Nanobody design against 4a-hydroxytetrahydrobiopterin dehydratase

Target, 4a-hydroxytetrahydrobiopterin dehydratase from Synechococcales: MEQPWTKRQRPDRLERRIEFADYESTRLFLERLNELSEQHQRYPDISFGRTYVNLTLRAEPDDNPLGDAEFSFATAVDALGN

Starting nanobody, numbered sequentially rather than by an antibody scheme: EVQLVESGGGVVQPGRSLRLSCAASGFSVSNNGVHWVRQAPGKGLEWIGYISSEGMTLYNPSLKSLVTISRDDSTNTLYLQMNSLRAEDTAIYYCAKSSSPIFNFRNLNYLDYWGKGTLVTVSS

This is the structural model for those sequences.
Amino acid sequence: MEQPWTKRQRPDRLERRIEFADYESTRLFLERLNELSEQHQRYPDISFGRTYVNLTLRAEPDDNPLGDAEFSFATAVDALGN
Amino acid sequence: EVQLVESGGGVVQPGRSLRLSCAASGFSVSNNGVHWVRQAPGKGLEWIGYISSEGMTLYNPSLKSLVTISRDDSTNTLYLQMNSLRAEDTAIYYCAKSSSPIFNFRNLNYLDYWGKGTLVTVSS
Repeated sequence: MEQPWTKRQRPDRLERRIEFADYESTRLFLERLNELSEQHQRYPDISFGRTYVNLTLRAEPDDNPLGDAEFSFATAVDALGN
Repeated sequence: EVQLVESGGGVVQPGRSLRLSCAASGFSVSNNGVHWVRQAPGKGLEWIGYISSEGMTLYNPSLKSLVTISRDDSTNTLYLQMNSLRAEDTAIYYCAKSSSPIFNFRNLNYLDYWGKGTLVTVSS
């Protein structure tokens, strides 16, 4: 089941769940995600455990519709997690 | 009931190292993640890093080479080791936690419990 990002409404947002083989892969992804967030100035909400990460990405400000900046960031995140 | 108490601040010369402590009570550091955050005079809050309930450490990329977070489960205490201190590291240093597992590298409004902070002054 390969569905990298799910578009949601109320508010408009992109959601993604990524699973990892182990703790170190999860930690490394989060470290790289932090660096990517600084580069793009986009900061998803994150819920994570030992082997998974759940991401929620909204427009900034929150009530704006999703735009090219959010989709570009989501694509960059996909490159980290593949 | 949840309390976080920072200590170990003071005046230190540039280039030196300093270790701060965060004594936790009302919760276990092995079951709850804790953040370190600082605020320089006249500036906003800057997230330093985080240690999860499972011991995973995450750091602000701009500070990653200068800081190390650790904990001692037997004393329920967290530590922030800071190396090669510079004048711009002068700040009040806080430990903080959230009752929610949601994490955001920039938006710190989710942090519900804060210590009073400990002042670090880096001065020649």

All structures and outcomes described here were predicted by computation, and none was measured in an experiment.

Round 1 made the substitution R106F in the binder's CDR3, where the arginine lay against target Y43. Predicted binding was worse than that of the starting nanobody, which remained the working design. The phenylalanine could not be placed reliably, so contacts offered no explanation.

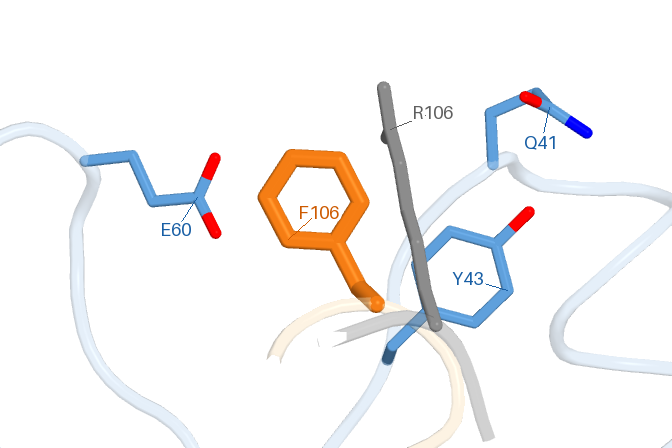
R106F near target Q41, Y43 and E60, with the old side chain in gray, the new one in orange and target residues in blue. Each close-up shows one of several predicted models, with close polar atoms joined by dashes; the text follows the consensus of the predictions, so the two can differ.

Round 2 tried N104I in CDR3, replacing an asparagine that hydrogen-bonded to target D45 and the backbone of Y43 and P44. As modeled, it appeared to leave binding about the same and was not kept. Isoleucine only packed against D45, suggesting that a similarly sized side chain could make up for the lost bonds.

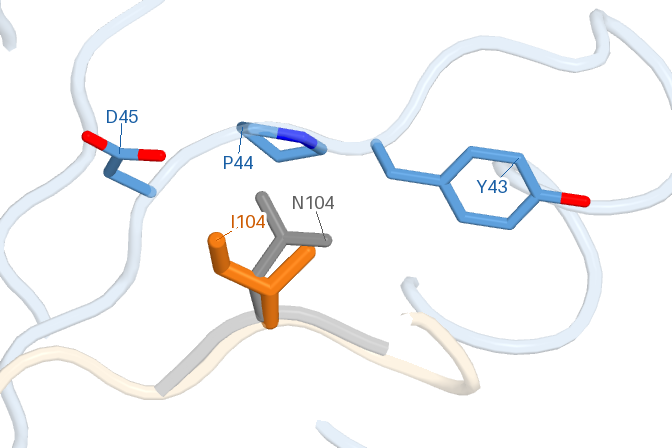
N104I beside target Y43, P44 and D45.

Round 3 introduced Y50I in CDR2, where the tyrosine rested on target F48. Set against the working design, the variant was indistinguishable in predicted binding, and Y50 stayed. Isoleucine hardly reached F48, so this particular ring contact probably contributed little.

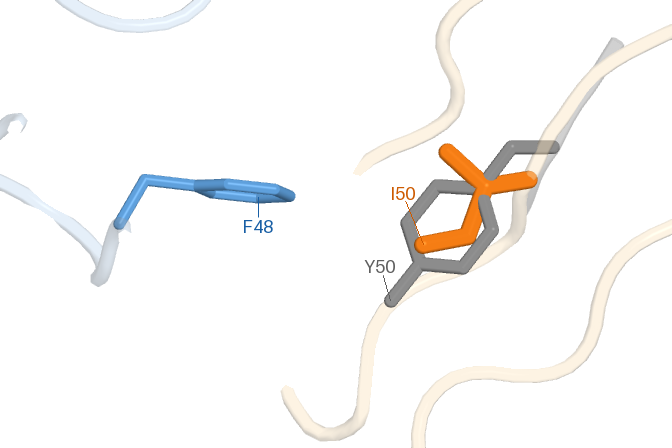
Y50I next to target F48.

Round 4 combined I102T/F105M in CDR3. I102 had touched target D45, and F105 had touched target L33, N34 and I46. Predicted binding was better, and the pair entered the working design. T102 contacted target D45 and I46, M105 lay against target N34, E38 and Y43, and binder N104 gained packing on Y43. A flexible methionine may have let the loop settle more closely, though neither substitution was tested alone.

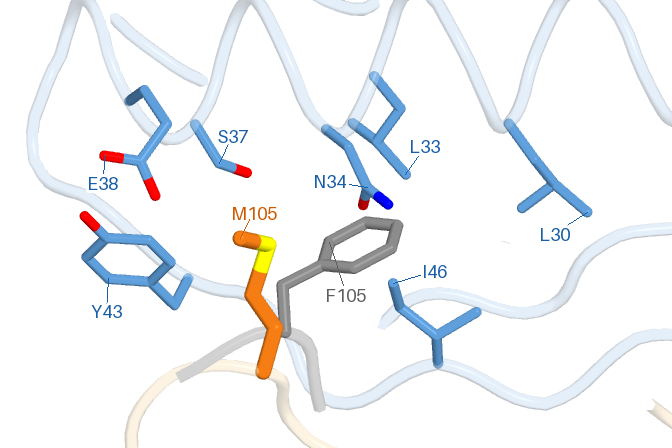
F105M among target L33, N34, E38, Y43 and I46.

Round 5 tested T102L/F103H. T102 had contacted target D45 and I46, while F103 packed against target I46 and F48 and shared a backbone-to-backbone hydrogen bond with I46. In the model the pair impaired binding, and it was dropped. Histidine kept both interactions with I46 but lost F48, and leucine only grazed D45 and I46. A smaller, more polar ring may have covered this hydrophobic patch less well, but either change could have been responsible.

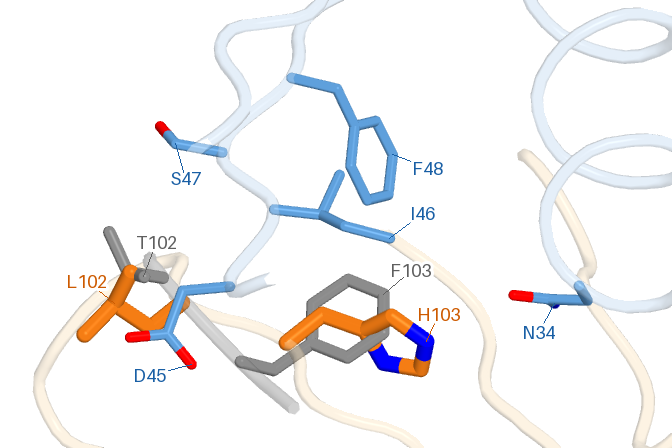
T102L/F103H with target D45, I46, S47 and F48.

Round 6 made R106G, removing the side chain that lay on target Y43. The variant's predicted binding was inferior to that of the working design. Glycine made almost no contact with Y43, and the lost packing, the lost charge or a looser loop could each have contributed.

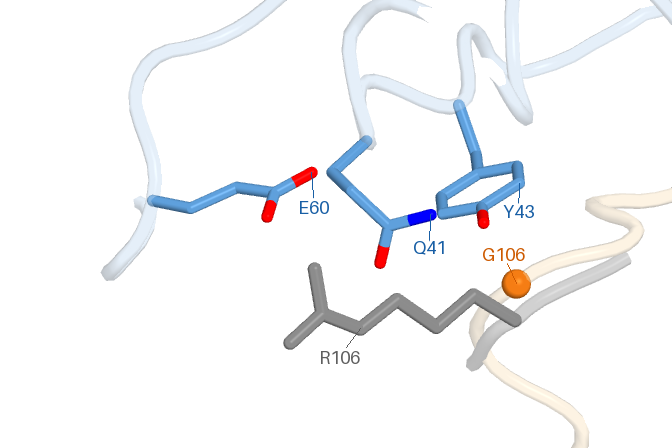
R106G near target Q41, Y43 and E60.

Round 7 tried N104W, where the asparagine hydrogen-bonded to target Y43, P44 and D45 and now also packed against Y43. Computed binding was far worse than that of the working design. No dependable position emerged for the tryptophan, which was plausibly too large for the site.

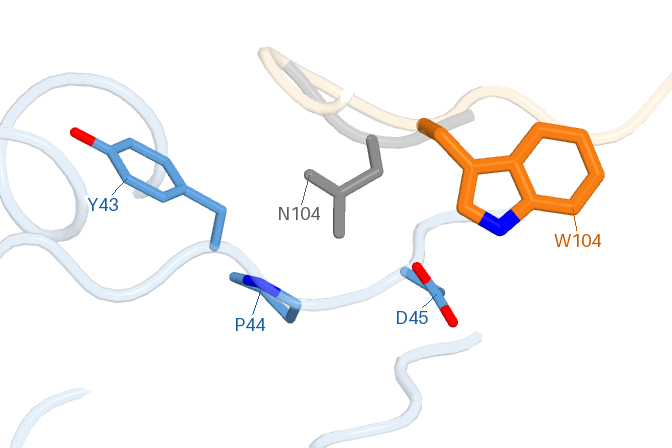
N104W beside target Y43, P44 and D45.

Round 8 paired changes in CDR2 and CDR3, S52W/M105D. S52 had touched target F48, and M105 had touched target N34, E38 and Y43. The modeled pair appeared to impair binding severely. Neither new residue could be placed with confidence. Tryptophan may have crowded F48, or aspartate may have been repelled by E38, but the two effects were not separated.

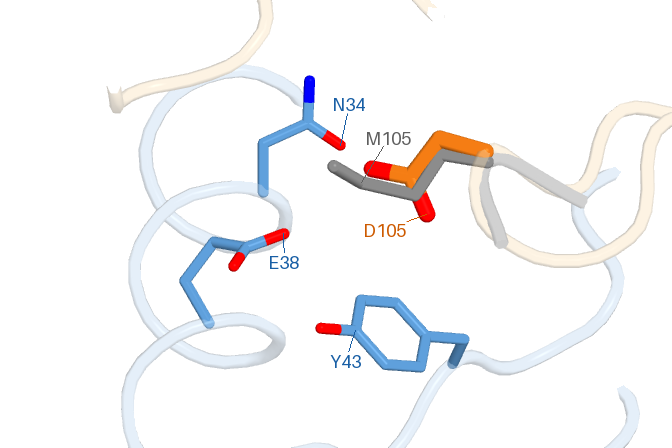
M105D with target N34, E38 and Y43.

Round 9 made N104G, again replacing the asparagine bonded to target Y43, P44 and D45. Against the working design, predicted binding was far inferior. Glycine retained only a faint contact with P44. Since isoleucine had been tolerated, albeit in the starting design, the site seemed to need filling by a side chain of moderate size.

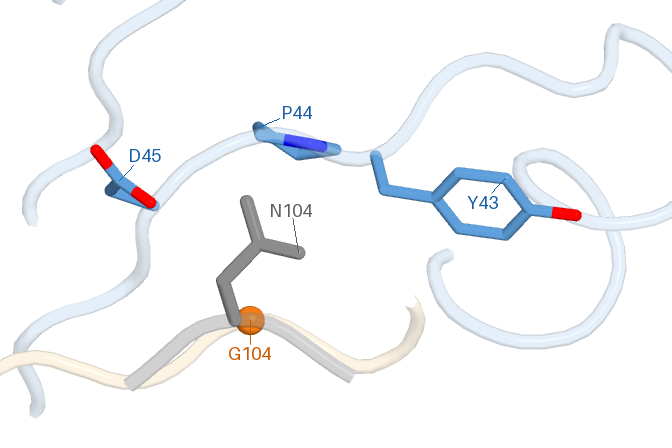
N104G beside target Y43, P44 and D45.

Round 10 tested Y59I in CDR2, where the tyrosine at that stage only brushed target N34. Predicted binding was on par with that of the working design, and Y59 stayed. Isoleucine brushed N34 just as lightly, consistent with a side chain that mattered little to the interface.

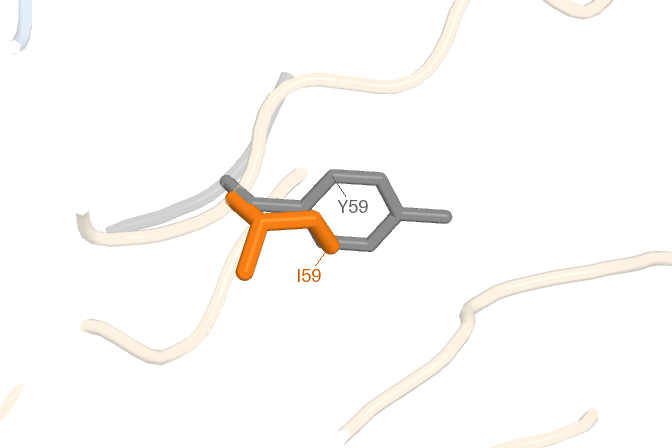
Y59I, with no target residue close enough to be drawn.

Round 11 introduced P101G in CDR3, where the proline made marginal contact with target I46 and S47. As modeled, it enhanced binding, and it was carried forward. Glycine's own contacts were equally marginal, but binder Y110 gained a hydrogen bond and packing with target D45, while binder T102 lost its packing there. Removing proline's backbone constraint probably let the loop rearrange around D45.

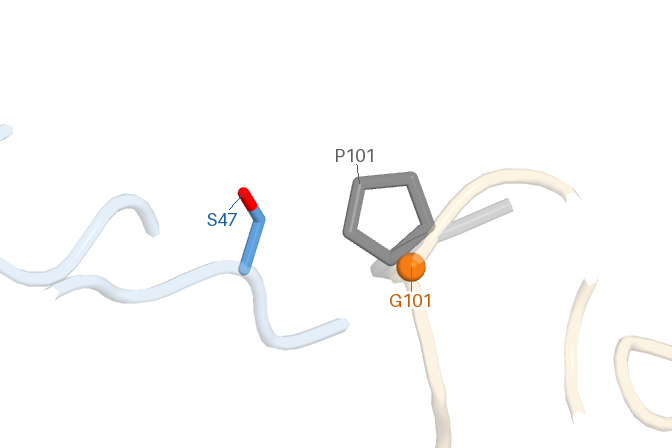
P101G next to target S47.

Round 12 made L58R in CDR2, where the leucine sat against target L30 and F48. Compared with the working design, the variant was far inferior in predicted binding. The arginine had no reliable placement. A long, charged side chain was likely a poor match for these two hydrophobic residues, which could not compensate it for leaving water.

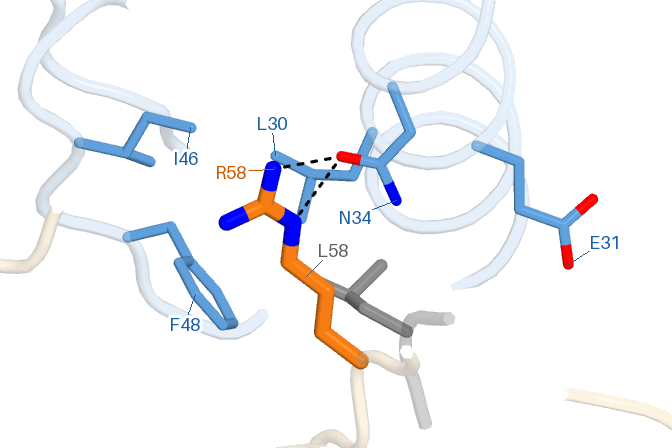
L58R among target L30, E31, N34, I46 and F48.

Round 13 tried M56L in CDR2. The methionine had packed against target Y23, T26, R27 and F48, and its backbone had hydrogen-bonded to Y23. Predicted binding was worse than that of the working design. Leucine touched Y23, R27, L30 and F48 but lost T26 and the hydrogen bond, perhaps because its shorter, branched shape sat differently against the helix.

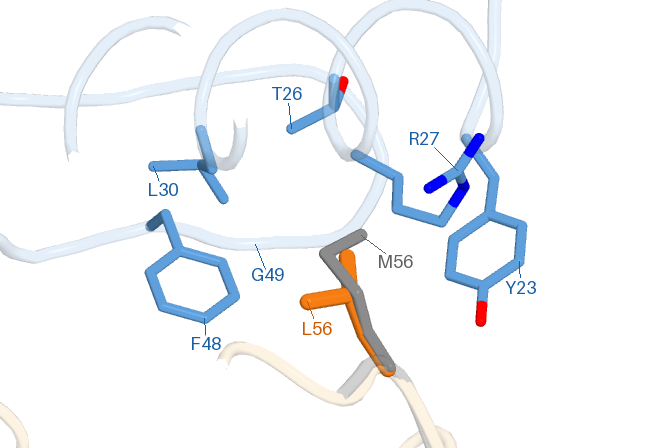
M56L among target Y23, T26, R27, L30 and F48.

Round 14 combined E54F/M105Y. E54, in CDR2, had rested on target R50, and M105 on target N34, E38 and Y43. The modeled pair appeared to leave binding unaffected and was not adopted. F54 contacted target Y23, F48, G49 and R50. Y105 hydrogen-bonded to the backbone of target L30 and packed against N34 and I46, while binder P61 lost contact with target E35. Gains and losses may have canceled out.

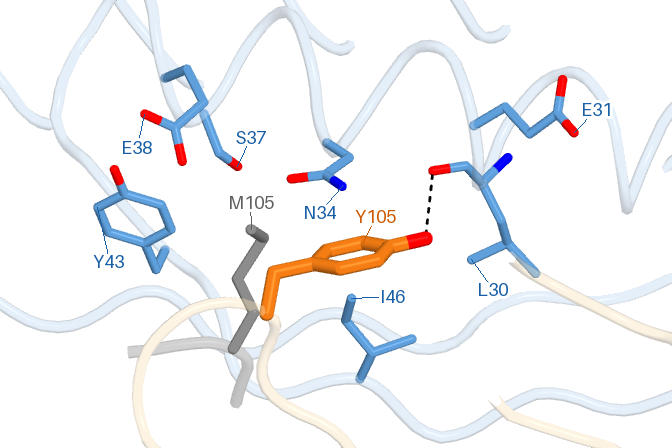
M105Y among target L30, N34, E38, Y43 and I46.

Round 15 tested L58V/R106Y. L58 had packed against target L30 and F48. R106 lay on target Y43 and by this stage also formed a hydrogen bond with Q41 and a salt bridge with E60. The variant's computed binding was far inferior to that of the working design. Valine kept both of leucine's partners, but tyrosine kept only Y43. Binder Y110 also lost its hold on target D45, where binder T102 regained contact. Losing arginine's polar interactions would fit the other results at 106, though valine's share was unknown.

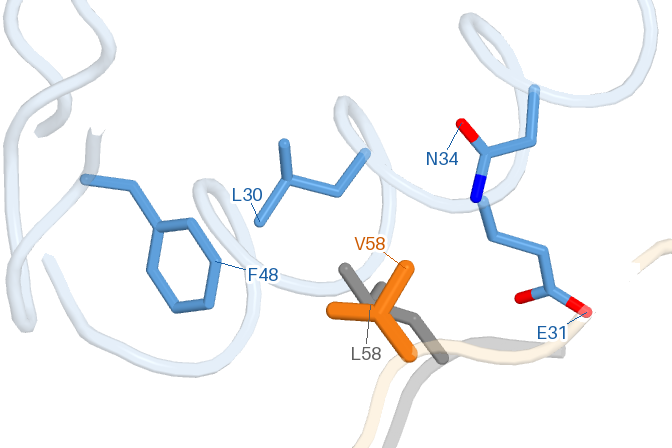
L58V with target L30, E31, N34 and F48.

Round 16 made M56I, replacing the methionine that spanned target Y23, T26, R27 and F48. Predicted binding was worse than that of the working design. Isoleucine touched only Y23 and R27 and, like leucine, lost the backbone hydrogen bond. The site apparently favored methionine's reach and flexibility over hydrophobicity alone.

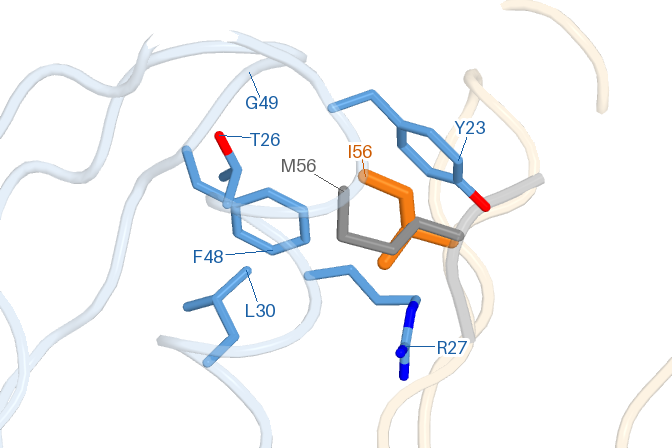
M56I among target Y23, T26, R27 and F48.

Round 17 tried E54F alone, at the glutamate that rested on target R50. In the model it enhanced binding, and it joined the working design. Phenylalanine kept R50 and added target Y23, F48 and G49, probably covering aromatic surface that glutamate had left open. Because round 14 had started from the same design, M105Y had likely offset this benefit there.

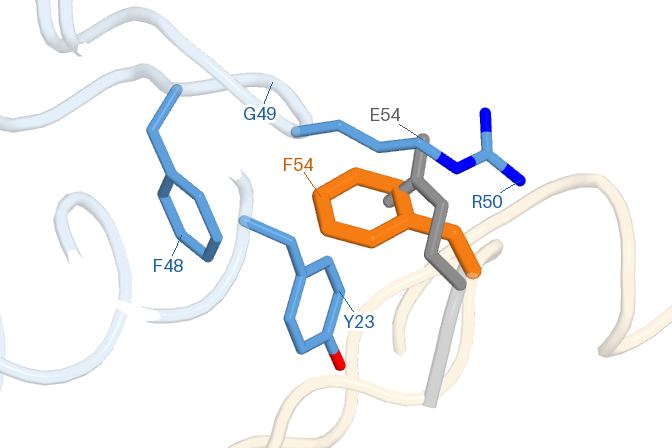
E54F with target Y23, F48, G49 and R50.

Round 18 introduced N104F at the asparagine that hydrogen-bonded to target Y43, P44 and D45. Set against the working design, the variant was predicted to bind far more weakly. Phenylalanine touched only D45, and binder Y110 lost its hydrogen bond and packing with that residue. As with tryptophan, excess bulk was the likely cause.

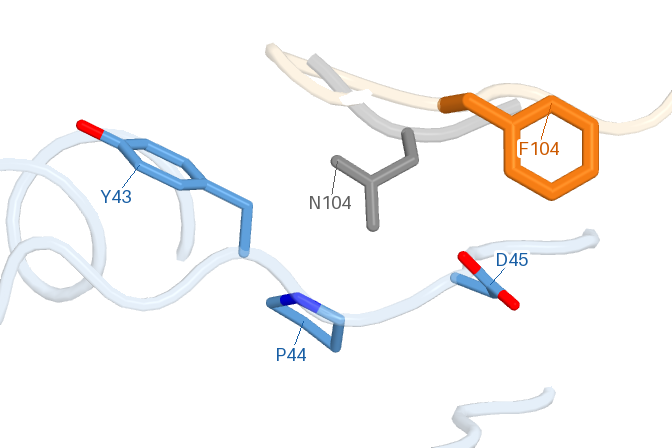
N104F beside target Y43, P44 and D45.

Round 19 made Y59F, at a tyrosine whose backbone then hydrogen-bonded to target N34. Predicted binding was on par with that of the working design, so Y59 was retained. Phenylalanine made the same bond, which presumably had no need of the side-chain hydroxyl.

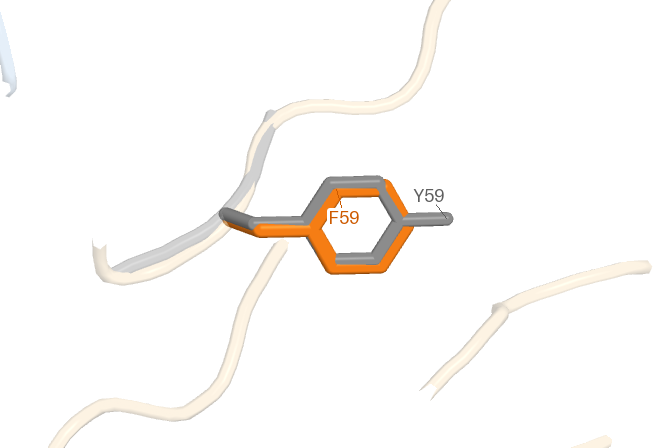
Y59F, with no target residue near enough to be shown.

The best design overall carried E54F/P101G/I102T/F105M. It was predicted to bind far better than the starting nanobody, and its interface was modeled with confidence.

Final sequence: EVQLVESGGGVVQPGRSLRLSCAASGFSVSNNGVHWVRQAPGKGLEWIGYISSFGMTLYNPSLKSLVTISRDDSTNTLYLQMNSLRAEDTAIYYCAKSSSGTFNMRNLNYLDYWGKGTLVTVSS

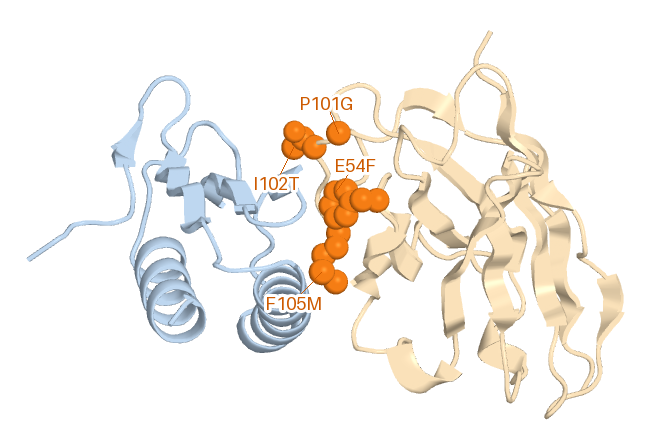
The final complex, with the target in pale blue, the binder in pale orange and the side chains that differ from the start as orange spheres.

Taken together, the predictions favored a binder that covered target Y23, L30, I46 and F48 with hydrophobic side chains: phenylalanine at 54, unbranched methionine at 56, leucine at 58 and probably phenylalanine at 103, whose backbone also paired with I46. Along target Y43 to D45, they favored a medium-sized residue such as asparagine at binder position 104, with glycine at 101 apparently letting Y110 reach D45. Arginine was preferred at 106, where it lay on target Y43 and paired with E60 despite the nearby positive charge of R42. T102 and M105 were favored as a pair. Framework residues P61 and K64 met the target helix, the lysine through salt bridges with E31 and E35, but were never varied.

Binder positions 50 and 59 tolerated the substitutions tried without any predicted gain. The predictions argued against arginine at 58, branched side chains at 56, glycine or large aromatics at 104, and giving up the arginine at 106. Less certainly, because they were tried only in pairs, they also disfavored tryptophan at 52 and aspartate or tyrosine at 105.